The target was putative 2'-deoxynucleoside 5'-phosphate N-hydrolase 1.

Target sequence: MKIYFAGSIRGGREDAALYQEIIDYLKNFGEVLTEHIGDPKLSHLGNDGESDAFIHNRDMEWLISSDIIVAEVTTVSMGVGYEIGRAVEMGKNVLCLFRPAKNKNLSAMIAGCPGVSLVEYAKPGDAKKAISAFLKGH

Starting minibinder sequence: QKKLKKAKEKLEKFVEENIDKVDKENIEKIAQELLKKTLELAKELGISGSKAAFVFFMMMAGVGEGDPKEDLAELAKQLYAILEEDYEAKLAQ

All structures and binding effects described here came from computation rather than measurement.

## Design 1: Q78Y

In the starting binder, Gln78 on helix 4 lay against target Tyr82 and formed a hydrogen bond to it. With the swap Q78Y, the design came out far ahead in the prediction and became the incumbent, the best design so far and the basis for further swaps. The new ring touched target His56, Gly79 and Tyr82, while binder Ala81 gained contact with His56 and binder Ile82 with Tyr82. Broader aromatic packing probably outweighed the lost hydrogen bond.

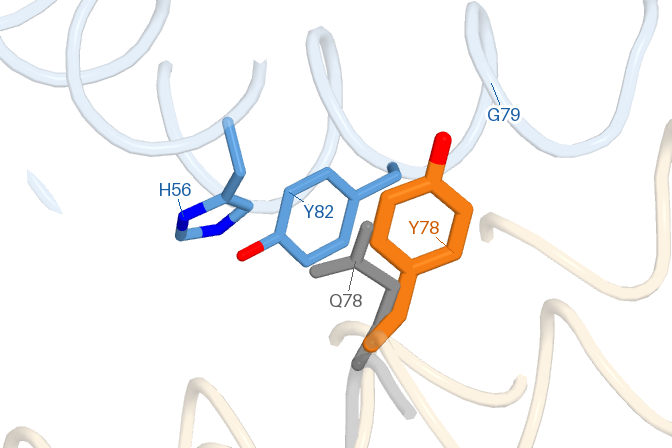
Q78Y, with the old side chain in gray, the new one in orange, and target His56, Gly79 and Tyr82 in blue. Here and below, any dashes link polar atoms that lie close in one sampled model; the text counts only contacts that most of the models share.

## Design 2: G66D, Y78I, A81N

G66D altered a binder loop glycine that grazed target Arg10. On helix 4, Y78I removed the ring lying against target His56, Gly79 and Tyr82, and A81N replaced an alanine touching His56. The combination came out behind the incumbent in the prediction. Binder Asp66 formed a salt bridge with Arg10, but Ile78 reached only target Tyr82, and Asn81 scarcely met His56. Reduced packing along helix 4 may have cost more than the salt bridge supplied.

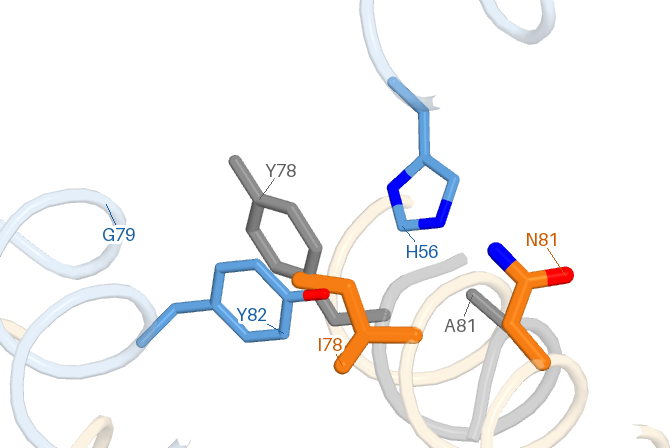
Y78I and A81N beside target His56, Gly79 and Tyr82.

## Design 3: A81Y

A81Y enlarged the helix 4 alanine that rested on target His56. In the prediction this design came out ahead, and it took over as the incumbent. Binder Tyr81 touched target Ala53 as well as His56, suggesting that a large ring covered helical surface beyond the reach of a methyl group.

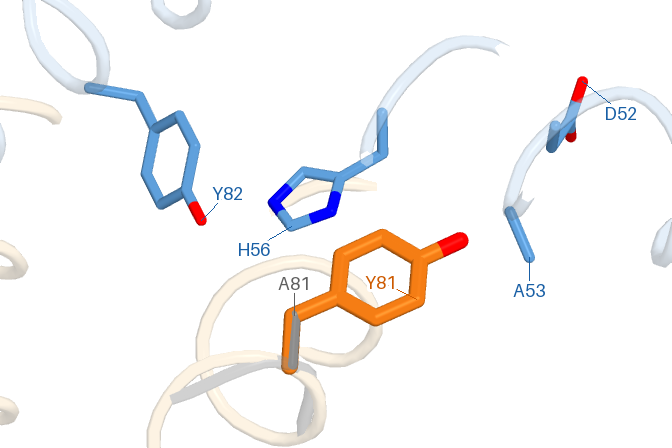
A81Y with target Asp52, Ala53, His56 and Tyr82.

## Design 4: F54L, A61T, D71M

On helix 3, F54L replaced a ring touching target Gly85 and Val88, and A61T an alanine touching target Ile110. On helix 4, D71M replaced an aspartate beside target Met78. The prediction placed this design far behind. Binder Leu54 met target Glu89 instead, Thr61 added target Ser107, and Met71 stayed against Met78. Binder Met58 also lost Ile110, and Gly62 lost its backbone hydrogen bond to target Arg10. Uncovering the flat surface at Gly85 was a plausible cost, although no swap was isolated.

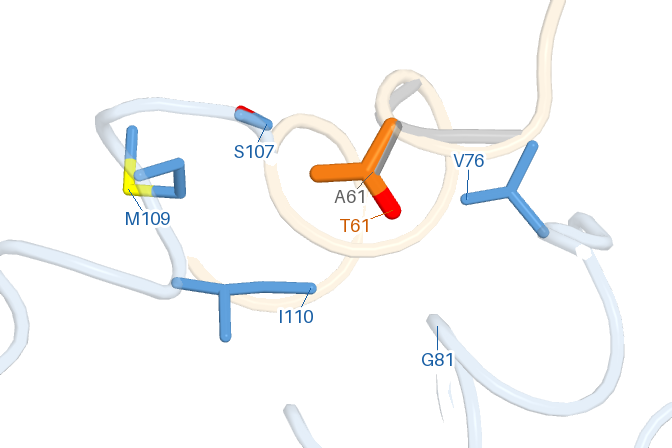
A61T among target Val76, Gly81, Ser107, Met109 and Ile110.

## Design 5: A61L, E65F, Y78F

Before the swaps A61L, E65F and Y78F, binder Ala61 touched target Ile110, loop residue Glu65 touched target Arg10, and Tyr78 lay on target His56 and Tyr82. Together they came out behind in the prediction. Binder Phe78 kept both partners, but Phe65 made only glancing contacts. Leu61 met target Leu106 and Met109, while binder Met58 lost Met109 and Ile110. The branched leucine may have crowded its neighbour, though the loop swap could also have contributed.

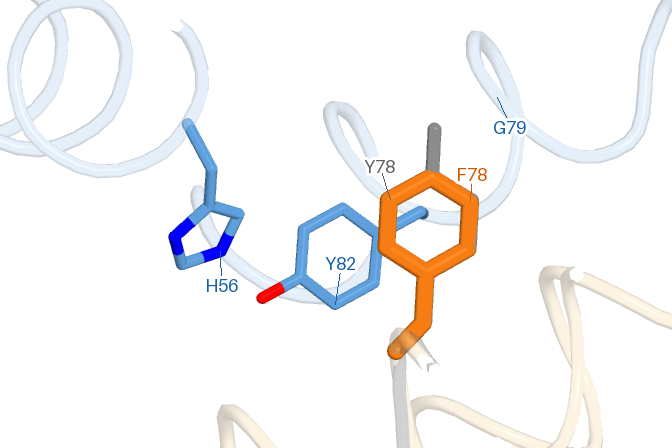
Y78F against target His56, Gly79 and Tyr82.

## Design 6: F57W, M58H, K77Y

On helix 3, F57W enlarged a ring touching target Met109, and M58H replaced a methionine spanning target Gly85, Met109 and Ile110. K77Y exchanged a helix 4 lysine paired with target Asp52. This design fell behind the incumbent in the prediction. Binder Trp57 retained Met109, His58 lost Ile110, and Tyr77 traded the salt bridge for contact with target His56. A polar ring in a hydrophobic patch and the missing charge pair were both possible causes.

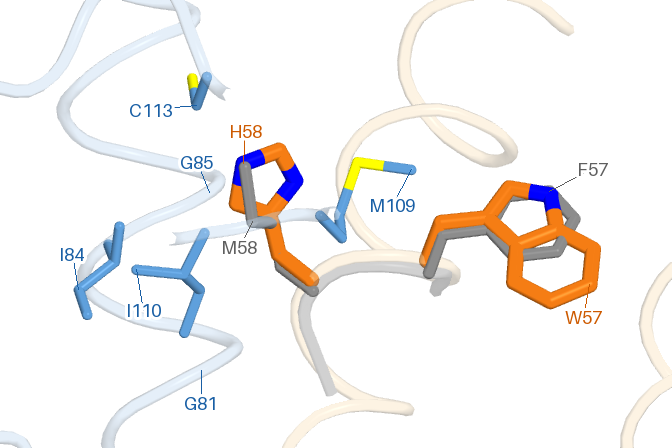
M58H and F57W near target Ile84, Gly85, Met109 and Ile110.

## Design 7: F57V, E65D, E85W

F57V shrank the binder side chain on target Met109, E65D shortened the one on target Arg10, and E85W replaced a helix 4 glutamate that formed a salt bridge with target Arg86. The result came out about level in the prediction, and the incumbent stayed. Binder Val57 still touched Met109, Asp65 only brushed Arg10, and Trp85 lay against Arg86. These positions appeared tolerant, although opposing effects could have cancelled.

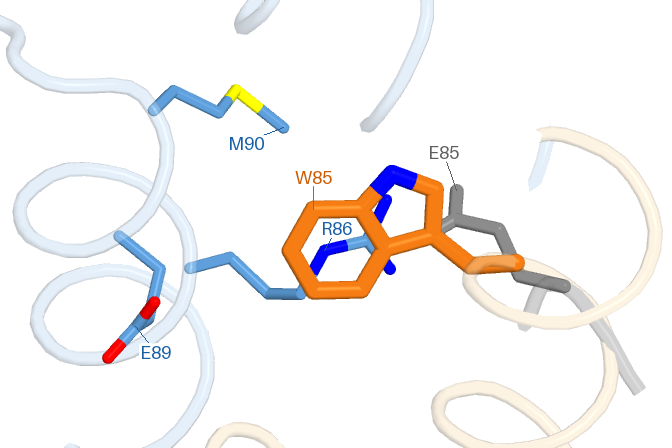
E85W beside target Arg86, Glu89 and Met90.

## Design 8: L75Y

Binder Leu75, on helix 4, rested against target Met78. The swap L75Y made little difference to the prediction and was not retained. Tyrosine touched the same methionine, so the larger ring apparently found no additional surface to cover.

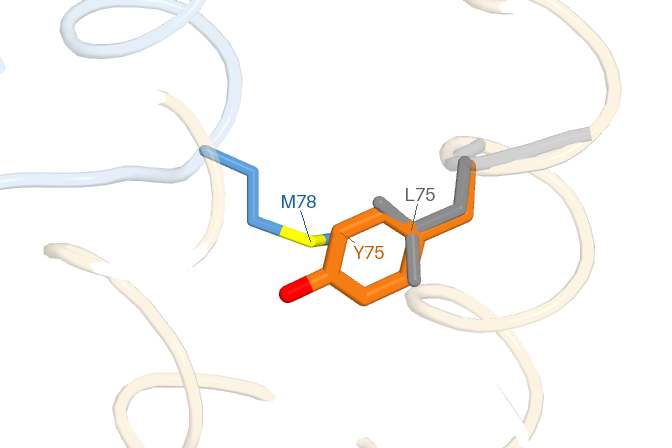
L75Y next to target Met78.

## Design 9: Y81H

Y81H put a smaller, more polar ring in place of the binder tyrosine covering target Ala53 and His56. The design came out behind in the prediction. His81 kept only His56, and although binder Glu74 gained a salt bridge with target Arg10, the Gly62 backbone lost its bond to that arginine. Reaching Ala53 therefore seemed to be part of the tyrosine's advantage.

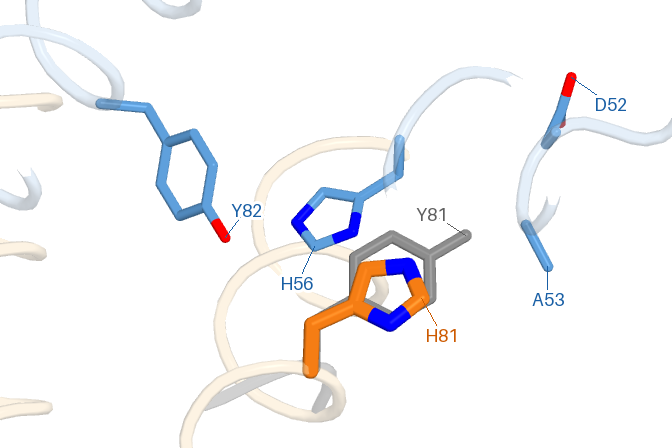
Y81H with target Asp52, Ala53, His56 and Tyr82.

## Design 10: G62M

G62M added a side chain to the helix 3 glycine whose backbone formed a hydrogen bond with target Arg10. The prediction put it neither ahead nor behind, so glycine remained. Binder Met62 reached target Val73, Val76, Val80, Gly81 and Ile110. The contacts did not explain why so much added packing brought no predicted benefit.

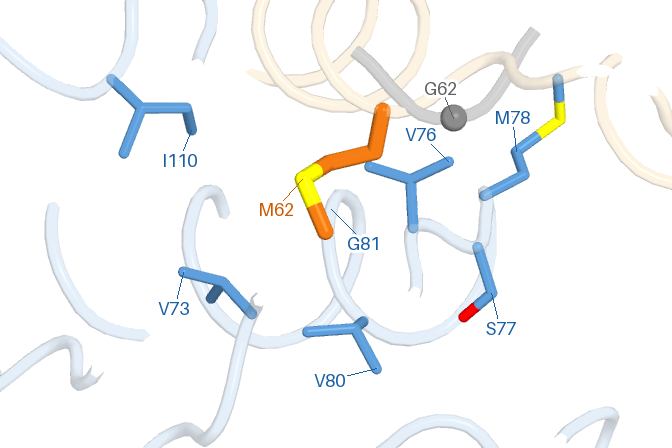
G62M among target Val73, Val76, Val80, Gly81 and Ile110.

## Design 11: Y78F

Made alone, Y78F removed the hydroxyl from the binder ring touching target His56 and Tyr82. This design ran about even in the prediction, leaving the incumbent in place. Phe78 kept Tyr82 but lost His56. The ring thus seemed to matter more than its hydroxyl, and the setback in design 5 probably involved the other swaps.

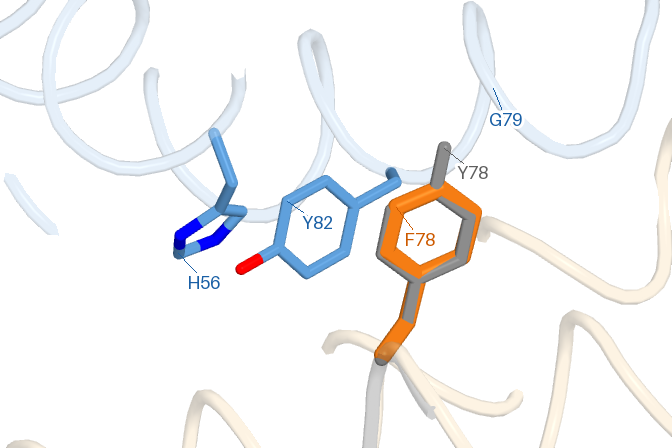
Y78F beside target His56, Gly79 and Tyr82.

## Design 12: Q1N, F57K, M58F

Q1N changed the binder's first residue, which had no lasting target contact. F57K replaced the ring on target Met109, and M58F the methionine on target Gly85, Met109 and Ile110. The design came out ahead in the prediction, and all three swaps passed into the incumbent. Binder Asn1 remained off the interface, Lys57 still touched Met109, and Phe58 spread across target Gly81, Ile84, Gly85, Met109 and Cys113. Glycines leave room for a ring to lie close against a helix, making Phe58 a plausible contributor, but it was never tested alone.

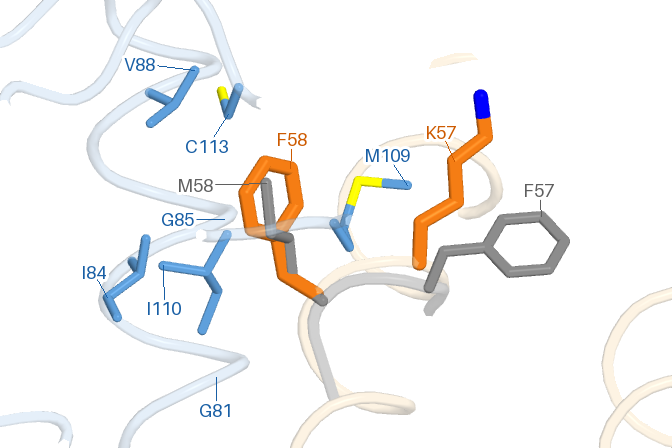
M58F and F57K with target Gly81, Ile84, Gly85, Met109 and Cys113.

## Design 13: L75F

L75F placed an aromatic ring where binder Leu75 met target Met78. The prediction was essentially unchanged, and leucine was kept. Like tyrosine before it, phenylalanine touched only Met78, suggesting that leucine already provided enough hydrophobic surface.

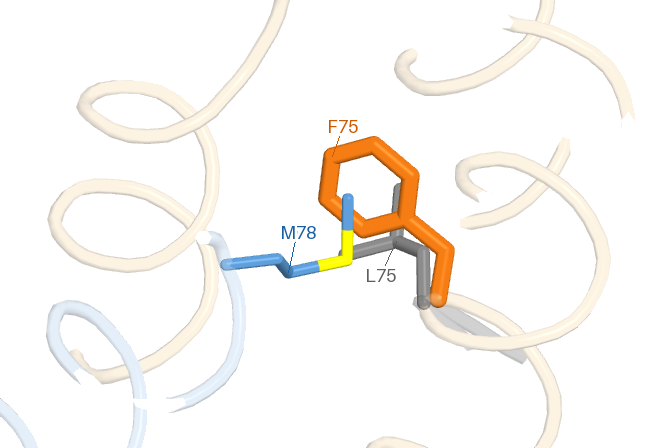
L75F against target Met78.

## Design 14: K57M

K57M removed the charge from the helix 3 side chain lying on target Met109. It came out roughly level in the prediction and was not carried forward. Binder Met57 kept the same partner, as had every residue tried there. This contact probably required little more than some hydrocarbon, which the stem of a lysine also offers.

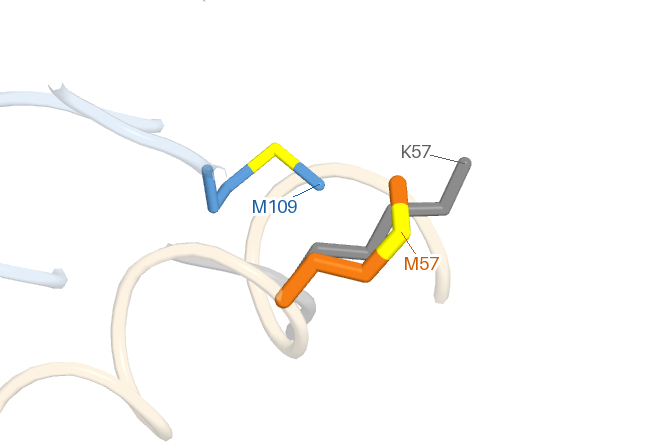
K57M beside target Met109.

## Design 15: A61M

Binder Ala61, which touched target Ile110, was lengthened by A61M. Neither design pulled ahead in the prediction, so the incumbent stood. Met61 added target Val76 and Ser107, and binder Phe58 gained Ile110. A flexible, unbranched chain could apparently be accommodated, though the extra contacts conferred no clear advantage.

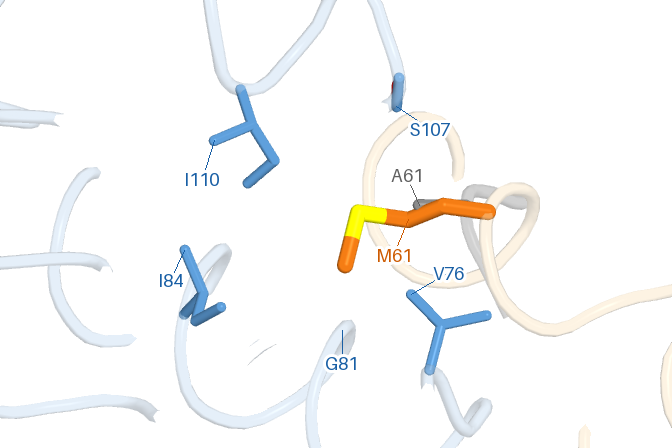
A61M among target Val76, Gly81, Ile84, Ser107 and Ile110.

## Design 16: A61Y, Y78F, Y81H

A61Y enlarged the alanine on target Ile110, and Y78F trimmed the ring on target His56, Met78, Gly79 and Tyr82. Y81H replaced a tyrosine that touched target Ala53 and His56 and formed a hydrogen bond to the Ala53 backbone. In the prediction, the trio came out behind. Binder Tyr61 reached target Leu106, Ser107 and Ile110, and Phe78 kept its partners, but His81 lost Ala53 entirely. That loss echoed design 9 and could account for the result, although a cost from Tyr61 was not excluded.

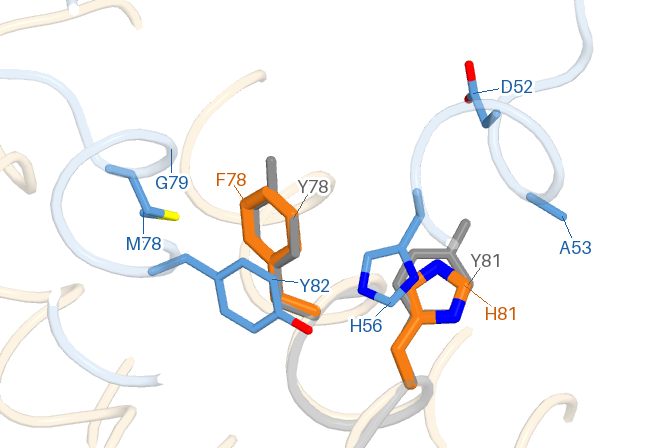
Y78F and Y81H near target Ala53, His56, Met78, Gly79 and Tyr82.

## Design 17: D71A

D71A removed a helix 4 carboxylate that paired with target Arg10 and lay against target Met78. The design finished about even in the prediction and was not adopted. Binder Ala71 lost the salt bridge and only skimmed Met78, while binder Val63 gained contact with that methionine. The charge pair seemed dispensable, perhaps because nearby packing compensated.

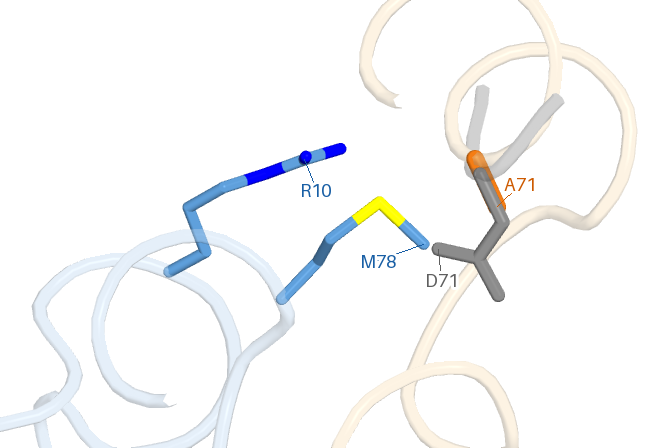
D71A with target Arg10 and Met78.

## Design 18: G62A, L75M, Y81F

G62A altered a glycine in loose contact with target Arg10, Val76, Ser77 and Met78, and L75M replaced the leucine on Met78. Y81F removed the hydroxyl bonded to the target Ala53 backbone from a ring that also touched His56. The prediction showed no clear change, and the incumbent was retained. Binder Ala62 settled against Val76, Ser77 and Met78, Met75 kept Met78, and Phe81 covered target Asp52, Ala53 and His56. The ring's reach may have mattered more than its hydrogen bond, though the accompanying swaps left this uncertain.

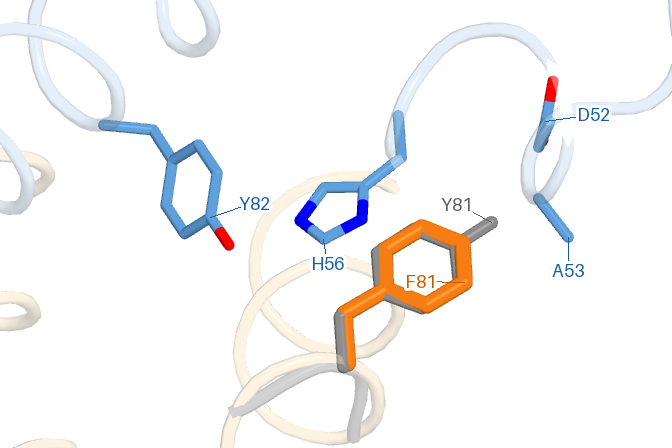
Y81F beside target Asp52, Ala53, His56 and Tyr82.

## What the predictions favored

Design 12 was the best overall and came out far ahead of the start in the prediction, with a confidently modelled interface. It carried Q1N, F57K, M58F, Q78Y and A81Y.

Final sequence: NKKLKKAKEKLEKFVEENIDKVDKENIEKIAQELLKKTLELAKELGISGSKAAFVFKFMMAGVGEGDPKEDLAELAKYLYYILEEDYEAKLAQ

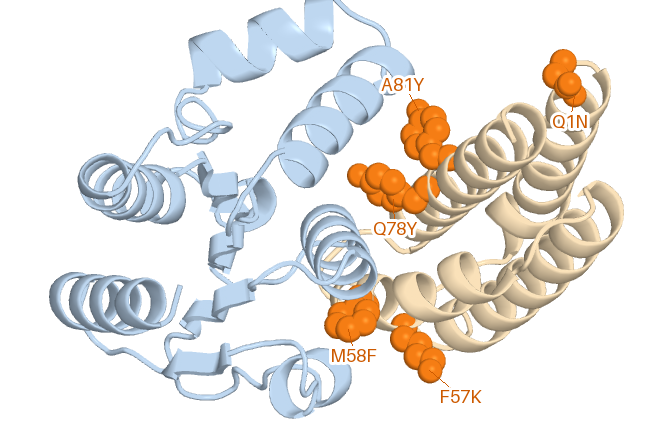
The final complex, with the target in pale blue, the binder in pale orange, and side chains that differ from the start as orange spheres.

The predictions favored aromatic rings laid against the target's helices. The clearest evidence came from binder helix 4, where position 78 covered target His56, Met78, Gly79 and Tyr82, and position 81 covered Ala53 and His56. Tyrosine suited both, and phenylalanine appeared an adequate substitute. On helix 3, the best design placed Phe58 over target Gly81, Ile84 and Gly85, and Phe54 against Val88 and Glu89, although support for these rings came only from combined swaps.

Binder Val55, Met59, Leu75 and Ile82 supplied hydrophobic packing around target Met78 and Tyr82. Charged binder residues complemented target Arg10, Asp52 and Arg86, though the salt bridges from positions 71 and 85 appeared optional. Positions 57, 62 and 75 tolerated several side chains, and position 61 accepted alanine or methionine.

The predictions disfavored small or polar replacements for the rings at binder positions 78 and 81, most clearly glutamine at 78 and alanine or histidine at 81. With less certainty, they argued against leucine at 54, histidine at 58, and branched or aromatic residues at 61.